# Fitting an antibody to a bacterial VapC toxin

A site that mixes hydrophobic side chains, exposed backbone and charges of both signs poses a chemical problem: a binder has to cover the greasy parts without stranding the polar groups it takes out of water. The site here belonged to a bacterial VapC family toxin from a type II toxin-antitoxin system, and the binder was an antibody Fv.

Target sequence: MGRVYQVTAYLADTHVLIWALDGSDELSEQHTAILNSDALIFVSIASLWEIAIKTALGKLEAPPRLNEKIESAGFSILPIELAHIEALKDLPQHHRDPFDRLLIAQAKTVGLTILTADRQLKRYTVDIA

Starting Fv: VH: QVQLQESGPGLVKPSETLSLTCTVSGFITRAIEMHWVRQAPGKGLEWLGVILNPEYTSYNTPFTSRLTISVDTSKNQFSLKLSSVTAADTAVYYCARIGEWAIYHWGQGTLVTVSS VL: EIVLTQSPDFQSVTPKEKVTITCRASQSVGKDLHWYQQKPDQSPKLLIKHASSLISGIPSRFSGSGSGTDFTLTINSLEAEDAATYYCQQDESAINTFGQGTKLEIK

The two are predicted to dock like this:
Amino acid sequence: MGRVYQVTAYLADTHVLIWALDGSDELSEQHTAILNSDALIFVSIASLWEIAIKTALGKLEAPPRLNEKIESAGFSILPIELAHIEALKDLPQHHRDPFDRLLIAQAKTVGLTILTADRQLKRYTVDIA
Amino acid sequence: QVQLQESGPGLVKPSETLSLTCTVSGFITRAIEMHWVRQAPGKGLEWLGVILNPEYTSYNTPFTSRLTISVDTSKNQFSLKLSSVTAADTAVYYCARIGEWAIYHWGQGTLVTVSS
Amino acid sequence: EIVLTQSPDFQSVTPKEKVTITCRASQSVGKDLHWYQQKPDQSPKLLIKHASSLISGIPSRFSGSGSGTDFTLTINSLEAEDAATYYCQQDESAINTFGQGTKLEIK
């Protein structure tokens, strides 16, 4: 008989996405284990937008065909919904980065655990790994 | 640390299939981009193909009918098969992985000689 | 297929001189052009990514420039250890290509 698994769902932040696609040594052992599991892992449109903005400004280099690479990696794209935007209003003002703030709002709204190396996110009411 | 090691027979007869394995030490994430590159003696680098996952490969145009690149993620192994080889396929074969958003980690290469 | 043509094929140079190697693409690759160094009996080594971004650990005497179809690798004060073959490579297309290579020898 087949085994039924409960799938824990995660939201990768922009750095973890970049490190995962690049196979970077920056990934922690915990993040590597989660990325190698059958867990559901989302990537927000906010991260794609952040990459696009920073690439246009010359502050980040992105590979060609990034969307193709994200899909091939089996990440699920998380769109931005009105409820996510509404949740921004209630976030404490610990961060100034609008992309990080939107990721936090999405994770709280959807019930996702954020994969991040940023310990400052513990200041919010959100699950972090 | 990503470490790559090619292996396979050093001698292959004409018309047969060249078969190589690349073993990757360290972790394998979902986003495994692996390239194969070869270099004939005294010649330049020739890109053969890439695999992003078991169902996504791209091959250099001259090789589309003869080349198969595959991956077994449970074994951290990538494979290259090149059918109907001739002396022109004698080369050092490299497996390589991206890093820094480019082809960055290279195996040491393995020489394959096609000869009777 | 995007063809990369390097110039020159071969150059013999004196230490401390400035060396310029060019790479011309048959169609635009934006900044998706990378430079490699290969010494005899060694695997290629990435020097510069995305036309101009120097890889960590590579000496600052190496630099790259260009976008679109015309690219340049510059070595500003050649050292004896820079004797090698240099390749450009593009990944703008899913089908990657390498230039034919430029061999540098030191006198």

Every structure and effect on binding below was a computational prediction, not a measurement. H: and L: mark heavy- and light-chain residues, numbered sequentially along each chain, while target residues have no prefix. Each candidate was compared with the parent sequence, meaning the best design up to that point.

## 1. L:S53->K + L:E92->G

L:S53 in CDR-L2 hydrogen-bonded to E61, and the backbone of L:E92 in CDR-L3 to R65. Relative to the parent sequence, this candidate was predicted to bind worse, and it was dropped.

The lysine formed a salt bridge with E61, which also gained contact with H:W101 but lost L:H50. The glycine only grazed R65, and neighbouring L:D91 lost its backbone bond there too. Glycine may have loosened the loop, although neither substitution was tested alone.

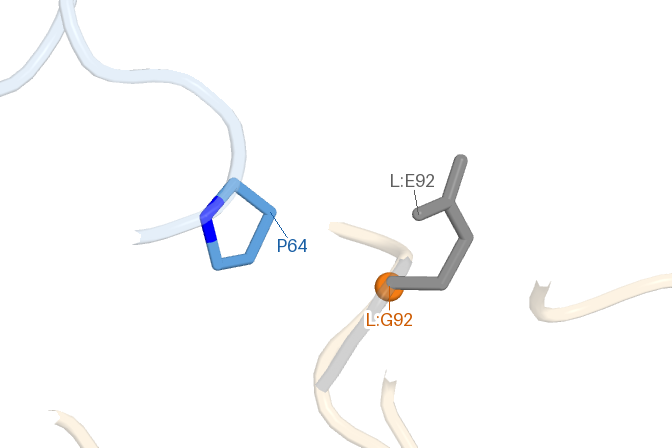
L:E92->G near P64, with the old residue in gray, the new in orange and the target in blue. Dashes in these pictures mark polar contacts in a single prediction; the description keeps to bonds found in a majority of the models.

## 2. H:E33->M

H:E33 in CDR-H1 formed a salt bridge with K69, on a target helix. Carrying methionine, the binder was expected to attach far less firmly, so glutamate stayed.

The complex could not be modelled reliably. Methionine has similar reach but no charge, so it probably deprived K69 of an important partner.

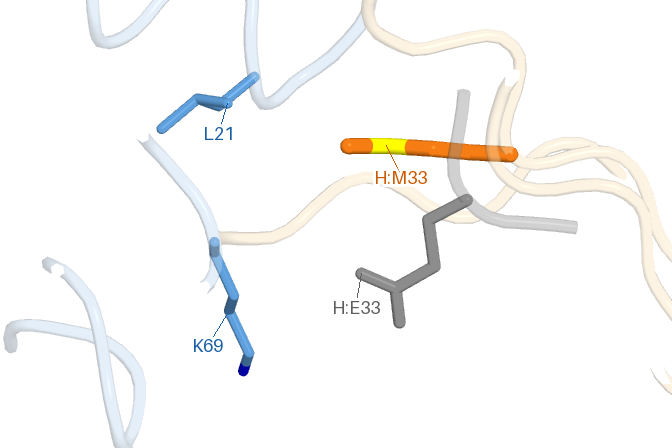
H:E33->M, shown with L21 and K69.

## 3. H:Y56->N

H:Y56 in CDR-H2 lay against E68 and hydrogen-bonded to it. After the substitution, the binder showed a gain in predicted affinity and became the parent sequence.

Asparagine hydrogen-bonded to S72, one helical turn along, while H:L52 came to rest against E68. The smaller polar side chain may have let the loop fit this helix more closely.

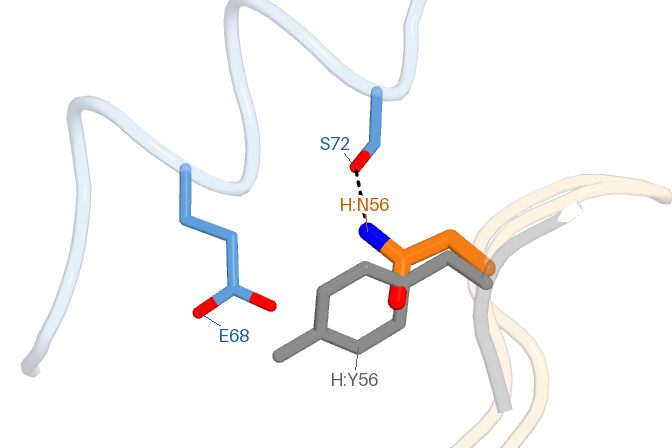
H:Y56->N beside E68 and S72.

## 4. H:I98->E + L:D91->V

H:I98 in CDR-H3 touched D22. L:D91 in CDR-L3 sat against P64 and bonded to R65 through its own backbone. Relative to the parent sequence, the pair was computed to bind far worse and was discarded.

No dependable structure emerged. Glutamate may have repelled D22, or branched valine may have distorted CDR-L3, but the two effects could not be separated.

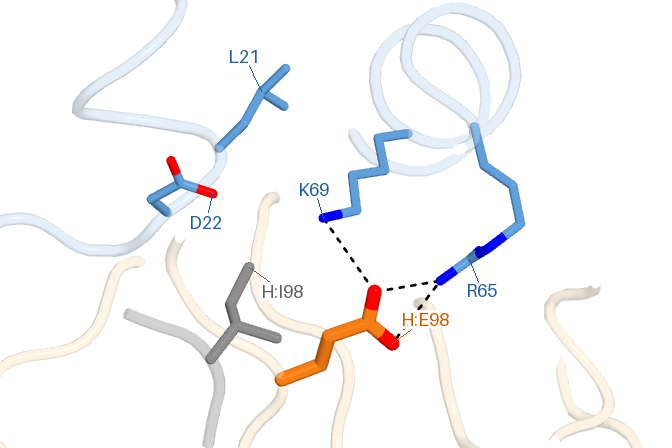
H:I98->E, shown with L21, D22, R65 and K69.

## 5. H:I28->L + H:R30->Y

In CDR-H1, the backbone of H:I28 bonded to N36. H:R30 hydrogen-bonded to the backbone of L35, S37, A39 and G74 and leaned on I41 and A73. Carrying both substitutions, the binder was expected to attach about as firmly, and the parent sequence stood.

Leucine met G23, tyrosine lay among A20, L27, L35, N36 and F75, and H:T29 bonded to N36. The new contacts plausibly offset the lost hydrogen bonds.

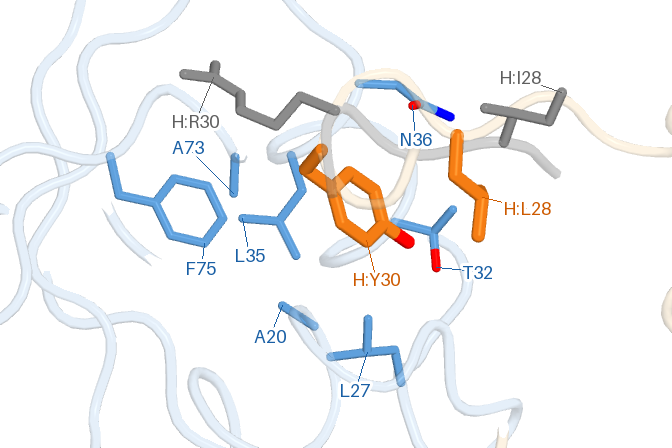
H:I28->L + H:R30->Y among target residues including A20, L27, L35, N36 and F75.

## 6. H:R30->H + H:E33->D

This candidate altered both the arginine that held the backbone around S37 and the glutamate paired with K69. It showed a large loss in predicted affinity and was rejected.

Its pose was too uncertain to interpret. Aspartate keeps the charge but is one carbon shorter, so it may have fallen short of K69. That would fit the methionine result, though the histidine could also have contributed.

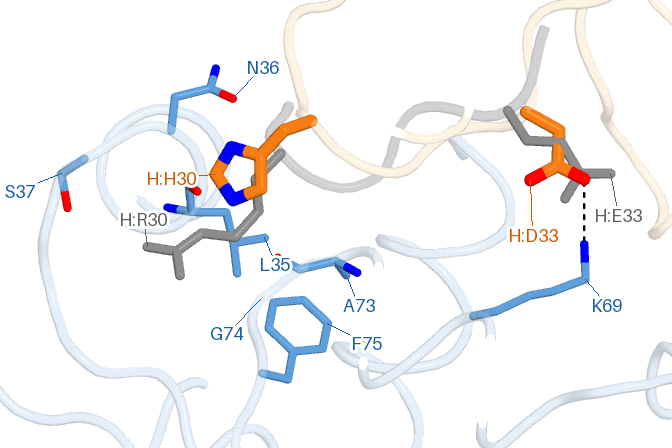
H:R30->H + H:E33->D, with target residues including L35, S37, K69 and G74.

## 7. H:A31->M + H:N53->L

H:A31 in CDR-H1 touched L21, while H:N53 in CDR-H2 rested on S72 and bonded to its backbone. Modelled binding was about the same as for the parent sequence, so neither substitution was kept.

Methionine reached L35, A73 and F75, whereas leucine only skimmed S72, A73 and G74. H:N56 took up a bond to the S72 backbone and H:I32 met G23, but H:L52 left E68 and L:A94 left R65. Gains and losses apparently cancelled.

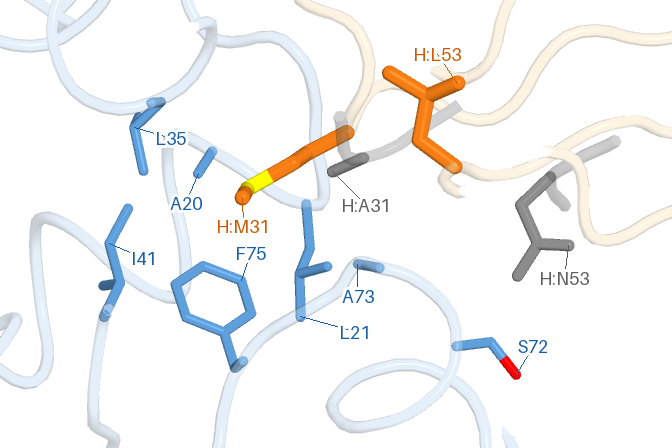
H:A31->M + H:N53->L, with target residues including L21, L35, S72 and F75.

## 8. L:D32->Y

L:D32 in CDR-L1 lay against P64 in a target loop. Carrying tyrosine, the binder was predicted to attach more firmly, and this became the parent sequence.

Tyrosine covered both P63 and P64 and hydrogen-bonded to the backbone of A62, while H:W101 gained a bond to the backbone of E61. Aromatic rings stack well against proline, which likely suited this loop better than a carboxylate did.

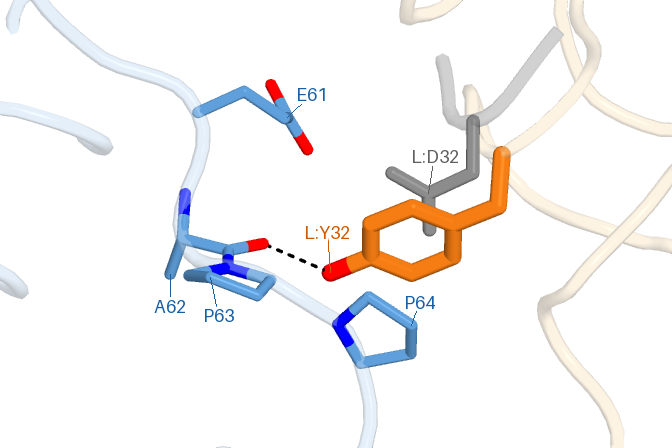
L:D32->Y beside E61, A62, P63 and P64.

## 9. H:R30->F

H:R30 still bonded to the backbone of L35, S37, A39 and G74, and it lay against L35, I41, A73 and F75. After the substitution, computed affinity was roughly level with that of the parent sequence, and arginine was retained.

Phenylalanine settled against L35 and N36, and H:T29 again bonded to N36. As with tyrosine, a ring and a small local adjustment seemed able to stand in for arginine's network.

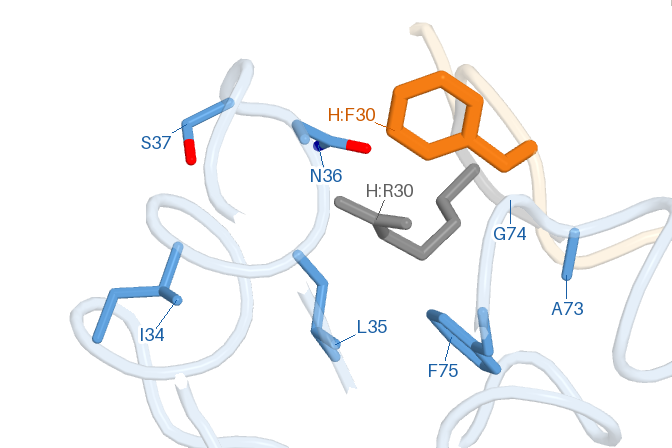
H:R30->F, with target residues including L35, N36, A73 and F75.

## 10. H:N53->Y

H:N53 touched S72 and hydrogen-bonded to its backbone. Relative to the parent sequence, the tyrosine candidate was predicted to bind about equally well, and it was set aside.

The ring made little contact with S72, H:N56 lost its bond there, and H:R30 left A73. New contacts may have compensated: H:A31 with A20, H:L52 with K69, and H:R97 with the backbone of G23.

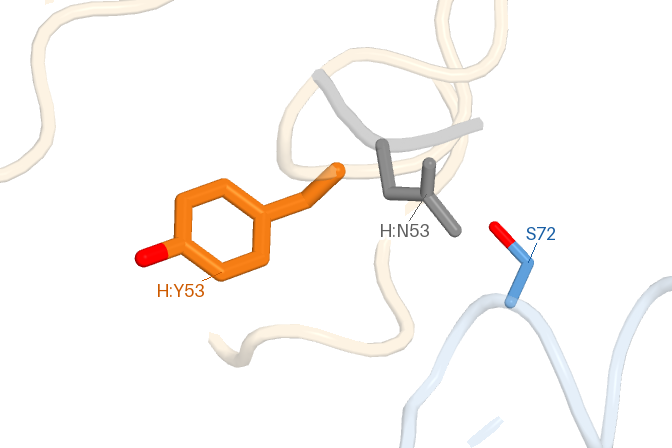
H:N53->Y next to S72.

## 11. H:S58->H + H:E100->N

H:S58 in CDR-H2 had no consistent contact with the target. H:E100 in CDR-H3 bonded to D22 through its own backbone, touched P63 and formed a salt bridge with K69. Carrying both substitutions, the binder was expected to attach more firmly, and both entered the parent sequence.

Histidine reached E68 with a hydrogen bond. Asparagine kept the bond to D22 but gave up P63 and K69. The benefit could have come from the new bond, from removing a negative charge near D22, or from both.

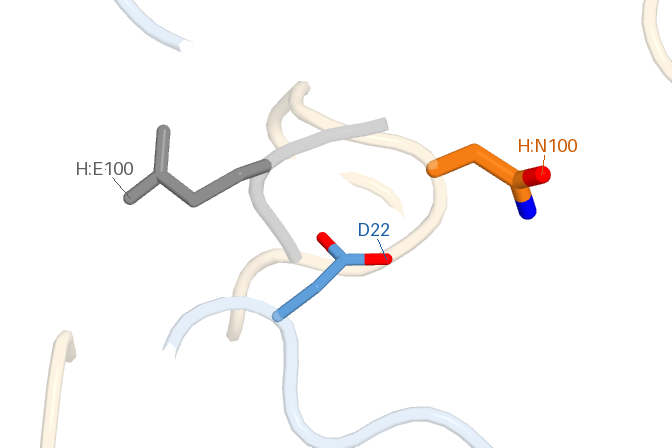
H:E100->N near D22, with the previous binder laid onto the new pose.

## 12. H:I28->Y

In this parent sequence, H:I28 in CDR-H1 only brushed N36. After the substitution, predicted affinity was essentially unchanged, so isoleucine stayed.

Tyrosine bonded to N36 through its backbone, and H:R30 lost touch with F75. Such a bond needs no particular side chain, which may explain why the ring added little.

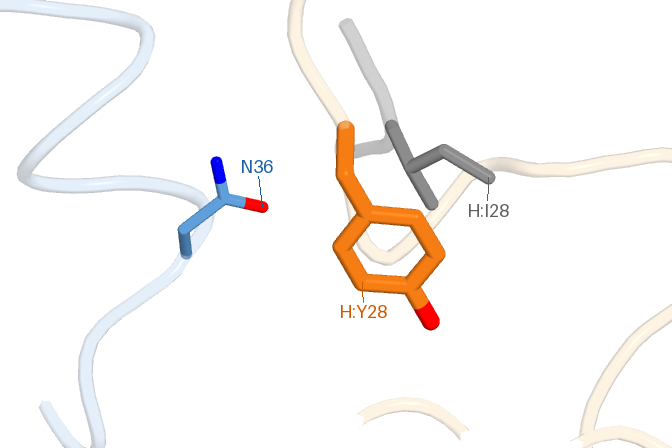
H:I28->Y beside N36.

## 13. H:N53->S

H:N53 still lay on S72 and bonded to its backbone. With serine, the binder was modelled to bind much like the parent sequence, which was kept.

Serine touched S72 without the hydrogen bond, H:L52 moved off S72, and H:I98 met D22. Together with the leucine and tyrosine candidates, this suggested that asparagine's bond was dispensable.

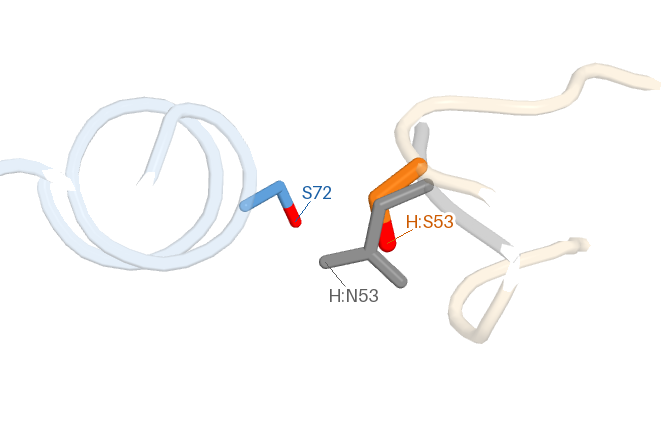
H:N53->S next to S72.

## 14. L:D91->S

L:D91 in CDR-L3 contacted P64 and used its backbone to bond to R65. Carrying serine, the binder was predicted to attach with about equal firmness, and the substitution was not adopted.

The bond to R65 survived while the P64 contact disappeared. The aspartate side chain probably contributed little, at least with L:Y32 covering P64.

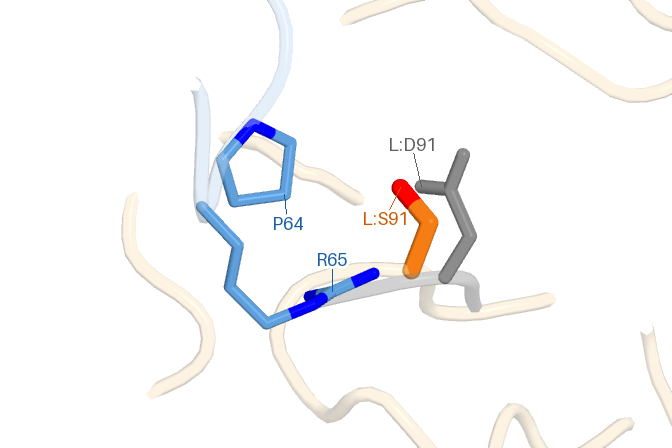
L:D91->S near P64 and R65.

## The resulting design

The best design overall was candidate 11, which carried H:Y56->N + H:S58->H + H:E100->N + L:D32->Y. It was predicted to bind far better than the starting Fv, and its interface was modelled with confidence.

Final Fv: VH: QVQLQESGPGLVKPSETLSLTCTVSGFITRAIEMHWVRQAPGKGLEWLGVILNPENTHYNTPFTSRLTISVDTSKNQFSLKLSSVTAADTAVYYCARIGNWAIYHWGQGTLVTVSS VL: EIVLTQSPDFQSVTPKEKVTITCRASQSVGKYLHWYQQKPDQSPKLLIKHASSLISGIPSRFSGSGSGTDFTLTINSLEAEDAATYYCQQDESAINTFGQGTKLEIK

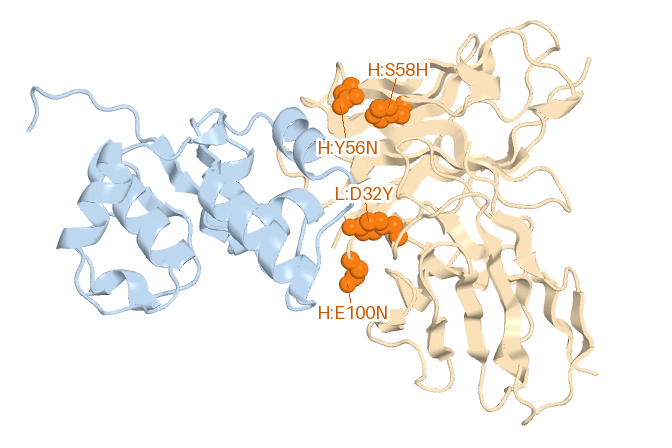
The whole final complex, with the target in pale blue, the binder in pale orange and the side chains that differ from the start as orange spheres.

## What this target wants from a binder

Along the helix bearing E68, K69 and S72, the predictions favored polar partners: glutamate at H:33 for K69, and compact asparagine over tyrosine at H:56. Histidine at H:58 and neutral asparagine at H:100 were favored as a pair.

Aromatic rings covered much of the nonpolar surface. Tyrosine was preferred to aspartate at L:32, against P63 and P64, while H:W101, which was never varied, lay across I18, L21 and P63. Nearby, L:K49 and L:S53 held E61, and the CDR-L3 backbone held R65.

H:30 accepted arginine, phenylalanine or tyrosine, and H:28 and H:53 tolerated varied side chains without predicted gain. The clearest thing to avoid was losing glutamate at H:33. The predictions also cautioned against an acid at H:98 near D22, and against valine at L:91 or glycine at L:92, though each of these was seen only alongside another substitution.